# Design review: a minibinder against a bacterial pyrophosphokinase

The surface covered by this 76-residue minibinder combined a lysine-rich loop with a largely hydrophobic helical patch. It belonged to bacterial 2-amino-4-hydroxy-6-hydroxymethyldihydropteridine pyrophosphokinase. All structures and binding effects described here were predicted by computation, not measured in a laboratory.

Target sequence: MKRKNTSVYIGVGSNLGDRKANIAKAIELVKLIKGVELKRSSSIYETEPVGGPPQGDFLNGVFEIETTLNPYRLLEELQKIEKHLGRKRTVKNGPRAVDLDILLFGKRKVESKNLKIPHPRMCKREFVLRGLKELVP

Starting binder: MIDLSVDYEEGASEIEKAAYETAWETFYEIARKANREGRLSDELFARLFSAVEELIERGANKEEIRRIFLKILERQ

This is the structural model for those sequences.
């Protein structure tokens, strides 16, 4: 795999603590990754659980970056951010406050034990489709 | 532990890879056009997006991919 500036779409979500702050912090940390440039982000929206009106369980969004990193190195950096934000909450070694998922990585397909791109079942997850649609030029 | 055993250009997946690239290229082209024309509803976007996964899984060729997307557009 050769390194190029590649458009990548990342899903972000939070259902713990100050969900909006967690998402904002995650995106700011992504912008600090060497070889990553934030291009656009969707609005941040609340998703509705199955079978009832939503009561603020998740906030979700999608953002687009350009990167020179390969998919595995990007995954590593995103996982570091997830772990860091979990440790910044008052609960040591607690669950992560934010999820960062690689949805699409240019036109590439990745199929490994630890990383699948496109992200499995994106088409069945309304909150992902909403964010991706907002980013259509 | 990152698993790097999967190669994007494996010979065994060549047909699937071609379908993958063609389906996404066609999707982006059609979605962008519909959006600029003010015709990209949430429902249409979801239908186009869902069709990509199905077409890739079937190993559809370029002509079938285009035909299915155009058919989805015509139902609007």
């Amino acid at each position: 795999m050769k390194r190029k500036n590649t458009s990548v779409y990342i899903g972000v979500g939070s259902n713990l603590g100050d969900r909006k702050a967690n998402i904002a912090k995650a995106i700011e940390l992504v912008k600090l990754i060497k070889g990553v440039e934030l291009k656009r982000s969707s609005s941040i929206y609340e998703t509705e659980p199955v079978g009832g009106p939503p009561q603020g369980d998740f906030l979700n969004g999608v953002f687009e970056i350009e990167t020179t990193l390969n998919p595995y190195r990007l995954l590593e950096e995103l996982q570091k951010i997830e772990k860091h934000l979990g440790r910044k909450r008052t609960v040591k070694n607690g669950p992560r406050a934010v999820d960062l998922d690689i949805l699409l990585f240019g036109k590439r397909k990745v199929e490994s034990k630890n990383l699948k791109i496109p992200h499995p079942r994106m088409c069945k997850r309304e909150f992902v489709l909403r964010g991706l649609k907002e980013l259509v030029p | 532990m990152i698993d790097l055993s999967v190669d994007y250009e494996e010979g065994a997946s060549e047909i699937e890879k071609a379908a993958y690239e063609t389906a996404w290229e066609t999707f982006y082209e059609i979605a962008r056009k519909a959006n600029r024309e003010g015709r990209l509803s949430d429902e249409l976007f979801a239908r186009l997006f869902s069709a990509v996964e199905e077409l890739i899984e079937r190993g559809a060729n370029k002509e079938e991919i285009r035909r299915i997307f155009l058919k989805i557009l015509e139902r609007q």

Initially, binder Tyr20 and Glu25, on the first helix, met the target loop around Lys107. Binder Phe45 and Phe49, on the second, covered the patch around target Leu129. Each step modified the baseline, the best design up to that point. Residues below are the binder's unless marked as the target's.

## The N-terminal loop and the second helix

Step 1 put aspartate in place of Tyr8, which rested against target Lys109 and Val110. The substitution weakened the predicted interaction and was dropped. No reliable bound arrangement emerged; perhaps a short carboxylate could not replace the ring's packing.

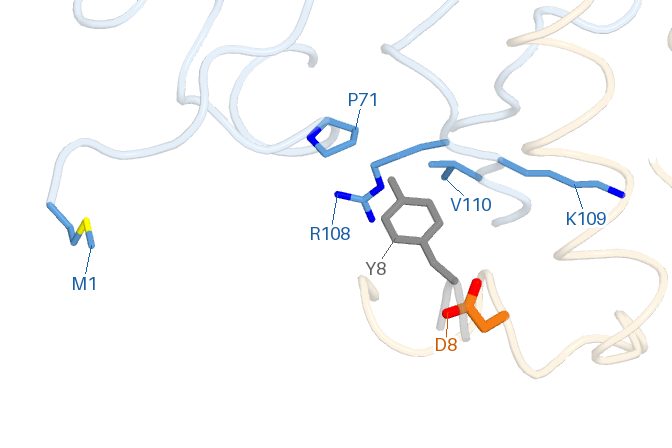
Aspartate (orange) in place of Tyr8 (gray), with target residues including Lys109 and Val110 in blue. Only one of the repeated predictions is pictured each time, with dashes for its possible hydrogen bonds; the discussion ignores those that don't recur across predictions.

Step 2 put valine in place of that same Tyr8, tyrosine in place of Phe45 and serine in place of Ala46. Phe45 lay against target Leu129, Leu132, Lys133 and Val136, while Ala46 grazed target Leu129. Relative to the baseline, the variant was predicted to bind worse. Its placement was uncertain, though new hydroxyls may have suited the hydrophobic patch poorly.

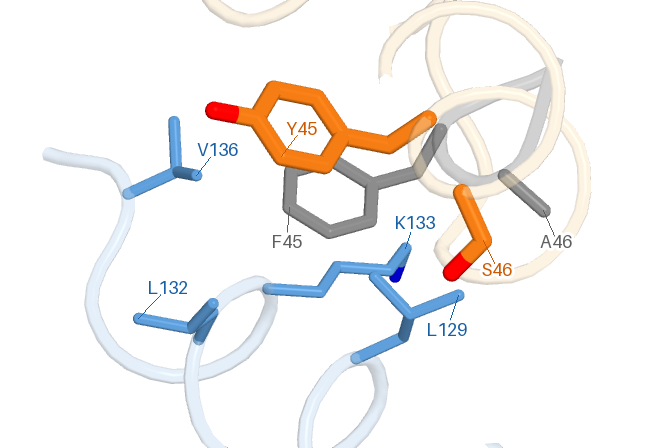
Tyrosine in place of Phe45 and serine in place of Ala46, overlaid on the earlier pose near target Leu129 and Leu132.

Step 3 put glutamate in place of Ser50 and phenylalanine in place of Val52, neither of which had touched the target consistently. Predicted binding moved upward, making this the baseline. Glu50 met target Cys123, and Phe52 brushed target Leu104 and Pro118. The binder shifted: Tyr8 left target Lys109, Trp24 reached target Lys107, and Glu53 hydrogen-bonded to the backbone of target Met122 and Cys123. The gain may have come from this repositioning.

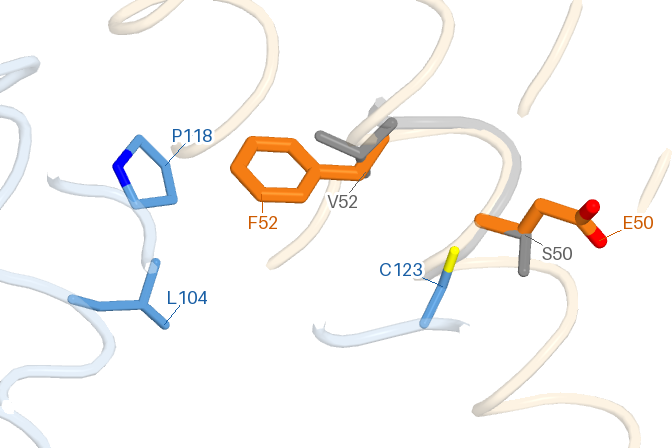
Glutamate in place of Ser50 and phenylalanine in place of Val52, with target Leu104, Pro118 and Cys123.

## The first helix and the hydrophobic patch

Step 4 put phenylalanine in place of Tyr8, serine in place of Tyr20 and glutamate in place of Asn35. Tyr8 now lacked a steady partner, Tyr20 covered target Lys107 through Lys109 and Pro118, and Asn35 hydrogen-bonded to the backbone of target Val136 and Pro137. Here the substitutions lowered predicted binding sharply. No dependable pose remained. Serine offers little packing surface and glutamate cannot donate to backbone carbonyls, so either could have contributed.

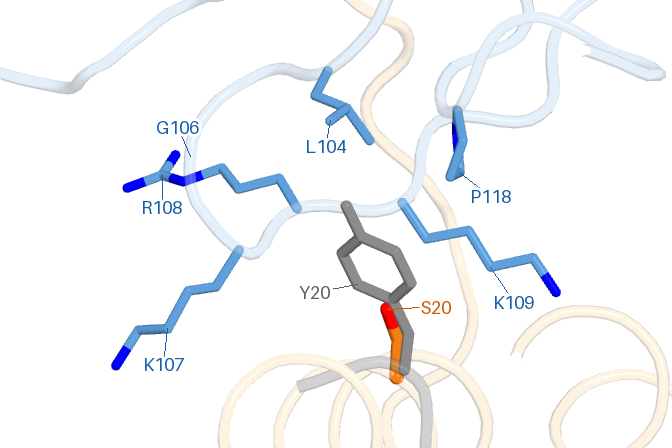
Serine in place of Tyr20, overlaid on the earlier pose near target Lys107, Arg108, Lys109 and Pro118.

Step 5 put lysine in place of Tyr28, which leaned on target Pro137. Placed in the baseline, it shifted modelled binding favorably and was kept. Lys28 met target Val136 as the binder moved. Ala12, Tyr20 and Trp24 gained target Lys109, Leu104 and Tyr9, respectively. Trp24's packing and Glu25's salt bridge with target Lys107 were lost, as was Asn35's hydrogen bond to target Val136. A flexible side chain may have let the helix settle better.

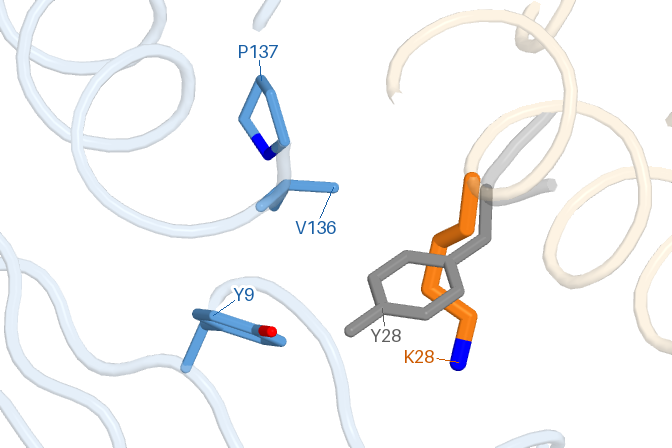
Lysine in place of Tyr28, with target Tyr9, Val136 and Pro137.

Step 6 put arginine in place of Lys17, aspartate in place of Glu25 and leucine in place of Phe49. Lys17 grazed target Lys109, Glu25 touched target Lys107, and Phe49 covered target Met122, Cys123, Leu129 and Leu132. The changes decreased the binder's predicted affinity and were dropped. Arg17 and Asp25 held no steady contacts, Leu49 missed target Leu132, and Ala12, Tyr20 and Phe45 lost some packing, although Ala46 gained target Leu129. No single substitution could be blamed.

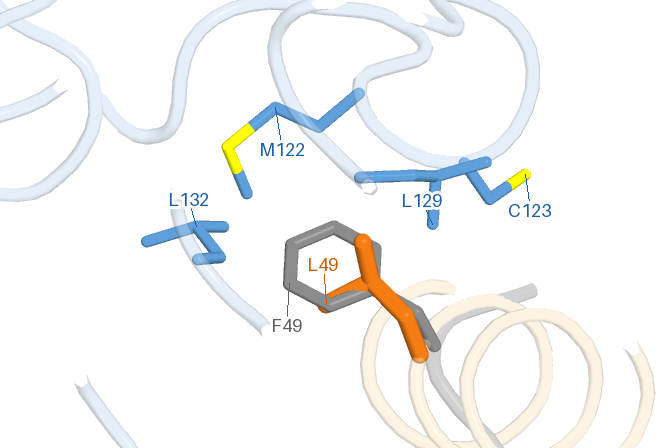
Leucine in place of Phe49, with target Met122, Cys123, Leu129 and Leu132.

Step 7 put lysine in place of Asn35, which sat against target Pro137. The point to know is that it greatly weakened the predicted interaction. Lys35 only skimmed that proline, Phe45 lost it, and Arg32 lost its hydrogen bond to the backbone of target Val136. This edge seemed to prefer a compact, neutral residue, consistent with step 4.

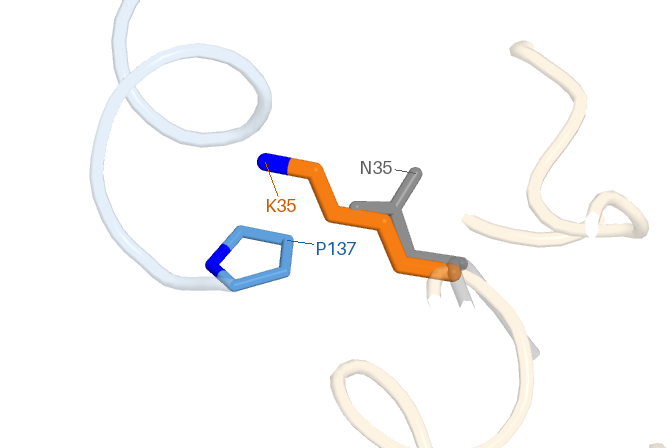
Lysine in place of Asn35, beside target Pro137.

Step 8 put glycine in place of Asp42, asparagine in place of Phe45 and aspartate in place of Glu50. Asp42 formed a salt bridge with target Lys133, Phe45 covered the hydrophobic patch, and Glu50 touched target Cys123. Compared with the baseline, the variant was expected to bind far worse. It could not be placed reliably, plausibly because a charge pair and a large nonpolar contact were removed together.

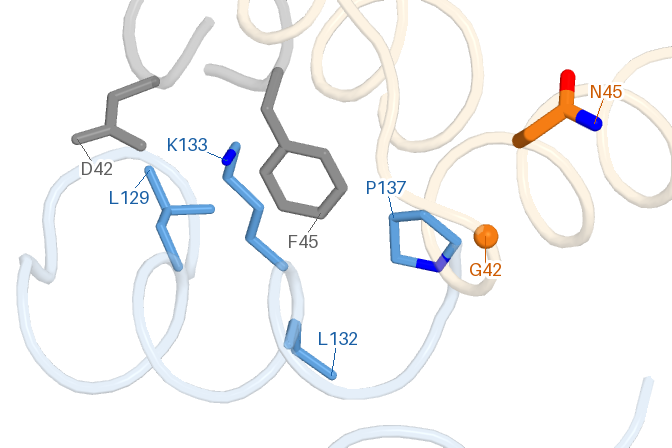
Asparagine in place of Phe45 and glycine in place of Asp42, overlaid on the earlier pose near target Leu129 and Lys133.

## The lysine-rich loop and the surface around target Met122

Step 9 put glutamine in place of Glu16, alanine in place of Tyr20 and leucine in place of Phe49. Glu16 touched target Lys109, and Phe49 sat as before. Tyr20 spanned target Leu104, Lys107 through Lys109 and Pro118, and hydrogen-bonded to the backbone of target Gly106. The predicted direction of binding was upward, and all three were kept.

Gln16 grazed target Lys109, Ala20 packed only on that lysine, and Leu49 covered target Met122, Cys123 and Leu129. Trp24, Ala46 and Phe52 gained packing on target Lys107, Leu129 and Pro118, respectively, while Lys28 left target Val136. Smaller side chains may have let their neighbors approach more closely.

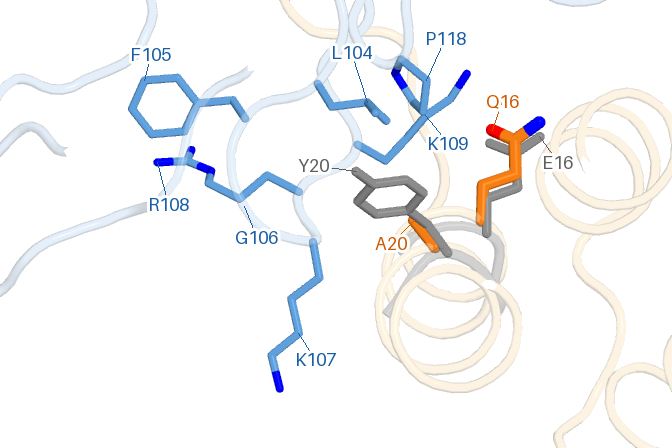
Alanine in place of Tyr20 and glutamine in place of Glu16, with target Leu104 through Lys109 and Pro118.

Step 10 put asparagine in place of Ser5, threonine in place of Ser13 and aspartate in place of Glu25. The loop serines had no lasting contacts, while Glu25 touched target Lys107. Here the substitutions raised computed binding and joined the baseline. Both loop positions stayed unengaged, Asp25 formed a salt bridge with target Lys107, and Phe27 reached target Val136. The bridge may have helped, but it was not isolated, and the same aspartate had made none in step 6.

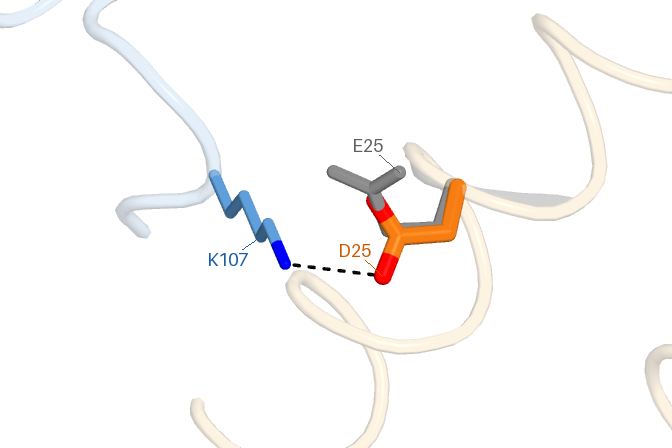
Aspartate in place of Glu25, beside target Lys107.

Step 11 put phenylalanine in place of Leu49, which contacted target Met122, Cys123 and Leu129. In this baseline it shifted predicted binding unfavorably, so leucine stayed. The ring reached target Leu132 but left target Cys123, and Phe27, Ala46 and Glu53 lost packing. Its bulk probably held neighboring residues away from the surface.

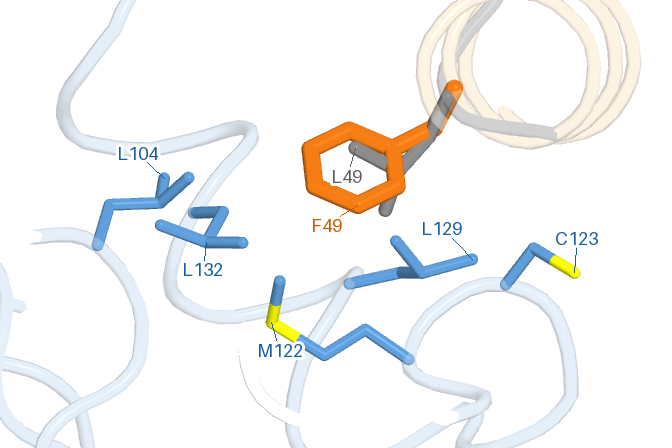
Phenylalanine in place of Leu49, with target Met122, Cys123, Leu129 and Leu132.

Step 12 put phenylalanine in place of Tyr8, glycine in place of Ala12 and aspartate in place of Glu21. Tyr8 by then packed against target Tyr72 and hydrogen-bonded to it through its own backbone; Ala12 touched target Lys109, and Glu21 target Lys107. The changes decreased the binder's expected affinity. Phe8 and Gly12 both disengaged, which apparently outweighed Asp21's new salt bridge to target Lys107 and Gln16's packing on target Lys109.

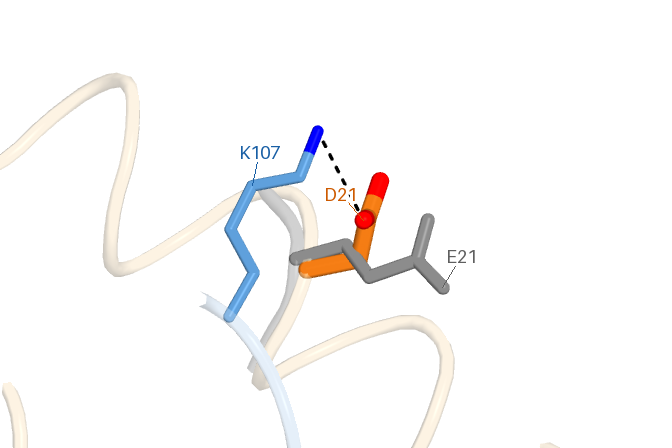
Aspartate in place of Glu21, beside target Lys107.

## The target's helical face

Step 13 put tyrosine in place of Phe27, phenylalanine in place of Asp42 and tryptophan in place of Phe45. Phe27 touched target Val136, Asp42 paired with target Lys133, and Phe45 lay against target Leu129, Leu132, Lys133 and Pro137. The main finding was a much weaker predicted interaction. With no trustworthy pose, crowding and the missing charge remained only possible causes.

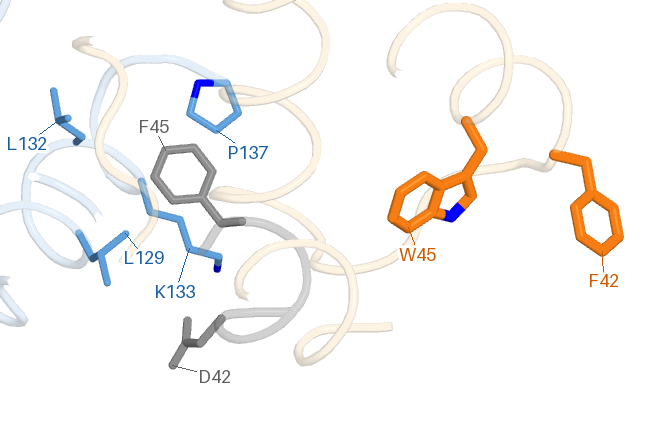
Tryptophan in place of Phe45 and phenylalanine in place of Asp42, overlaid on the earlier pose near target Leu132 and Lys133.

Step 14 put phenylalanine in place of Leu49 and lysine in place of Glu53. Both original residues touched target Met122 and Cys123; Glu53 also hydrogen-bonded to their backbone and met target Arg121. Against the baseline, the variant was predicted to bind far worse. Its position was unresolved. Phenylalanine alone had cost less, suggesting added harm from replacing a hydrogen-bond acceptor with a positive charge near the target's arginine.

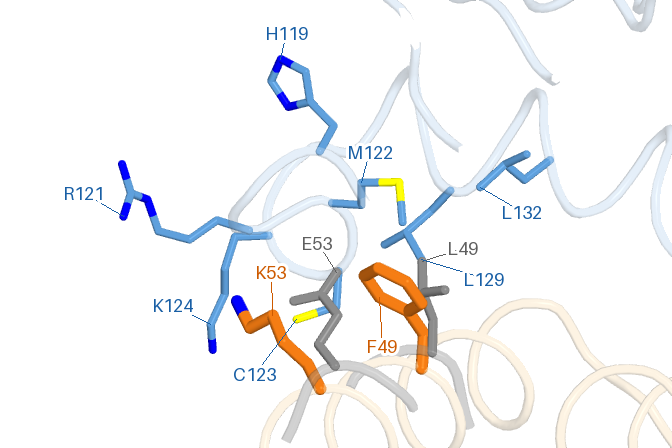
Phenylalanine in place of Leu49 and lysine in place of Glu53, overlaid on the earlier pose near target Arg121, Met122 and Cys123.

## Around target Lys109 and across the interface

Step 15 put aspartate in place of Glu10, which grazed target Glu111, and serine in place of Ala20, which rested on target Lys109. Predicted binding went steeply downward. No reliable complex was available to separate the two effects.

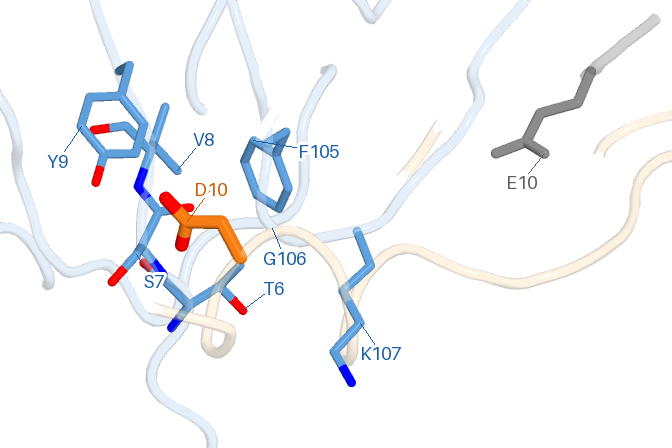
Aspartate in place of Glu10, overlaid on the earlier pose with target Tyr9, Phe105 and Lys107.

Step 16 put only serine in place of Ala20, against target Lys109. Here that one substitution lowered predicted binding sharply, enough to account for the previous result. The pose was again uncertain. Both tyrosine and alanine had been accommodated, so the likely problem was a polar hydroxyl close to the helix backbone, or serine's weaker helix preference.

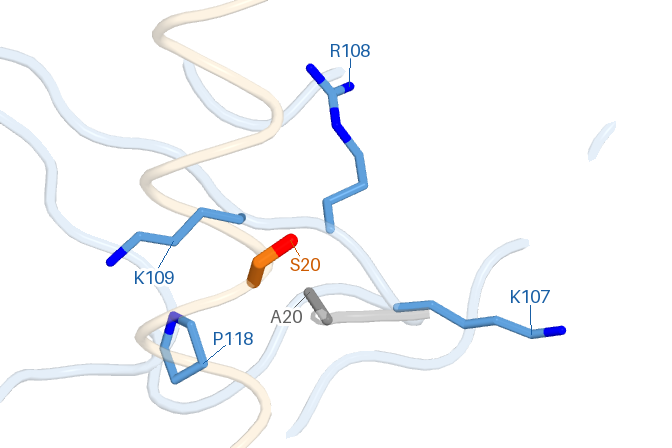
Serine in place of Ala20, overlaid on the earlier pose near target Lys109 and Pro118.

Step 17 put leucine in place of both Glu9 and Phe45. Glu9 skimmed target Tyr72, Glu111 and Ser112, while Phe45 still covered the hydrophobic patch. Placed in the baseline, the pair shifted modelled binding very unfavorably. No convincing pose emerged. Leucine may have underfilled the ring's space, though losing Glu9 could also have mattered.

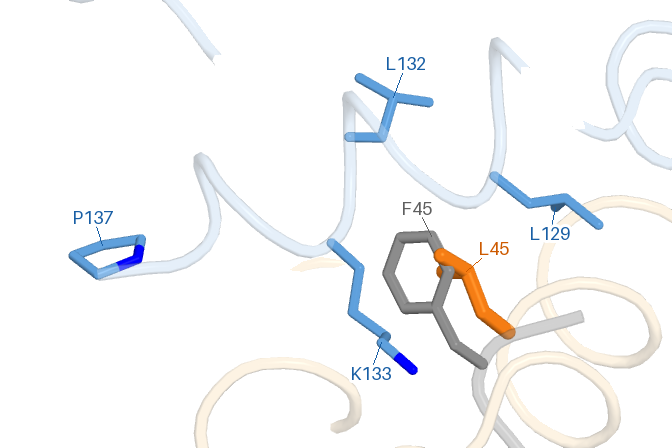
Leucine in place of Phe45, with target Leu129, Leu132, Lys133 and Pro137.

## The whole interface

The best design came from step 10 and also carried the substitutions of steps 3, 5 and 9. It was predicted to bind far better than the start, with a confidently modelled interface.

Final binder: MIDLNVDYEEGATEIQKAAAETAWDTFKEIARKANREGRLSDELFARLLEAFEELIERGANKEEIRRIFLKILERQ

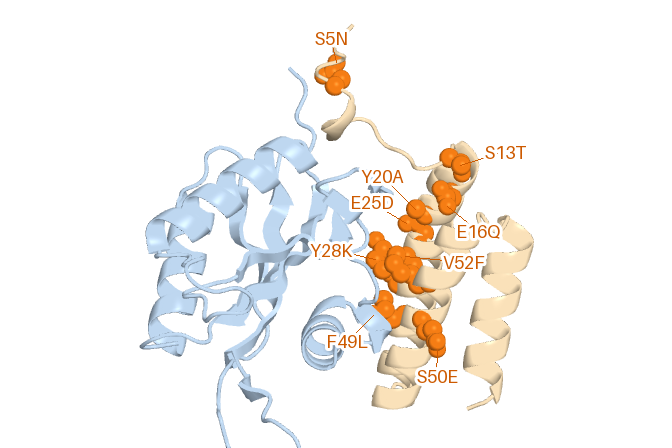
The final complex, with the target pale blue, the binder pale orange and side chains that differ from the start as orange spheres.

On the target's helical patch, the predictions favored fitted hydrophobic side chains: leucine over phenylalanine at binder position 49, and phenylalanine at 45. Every variant replacing Phe45 fared worse, although none changed it alone. Acidic residues bordered this patch in the favored design, with Asp42 pairing with target Lys133, Glu50 with target Lys124, and Glu53 accepting hydrogen bonds from the target's backbone.

Along the first helix, the predictions favored a design with small, nonpolar Ala20 against target Lys109, aromatic Trp24 across target Tyr9, Leu104, Lys107 and Val136, acidic Asp25 at target Lys107, and neutral Asn35 beside target Pro137. They most clearly disfavored serine at binder position 20 and lysine at 35. On the less direct evidence of combined substitutions, they also argued against lysine at 53, removing Asp42's charge, and giving up the loop contacts of Tyr8 and Ala12.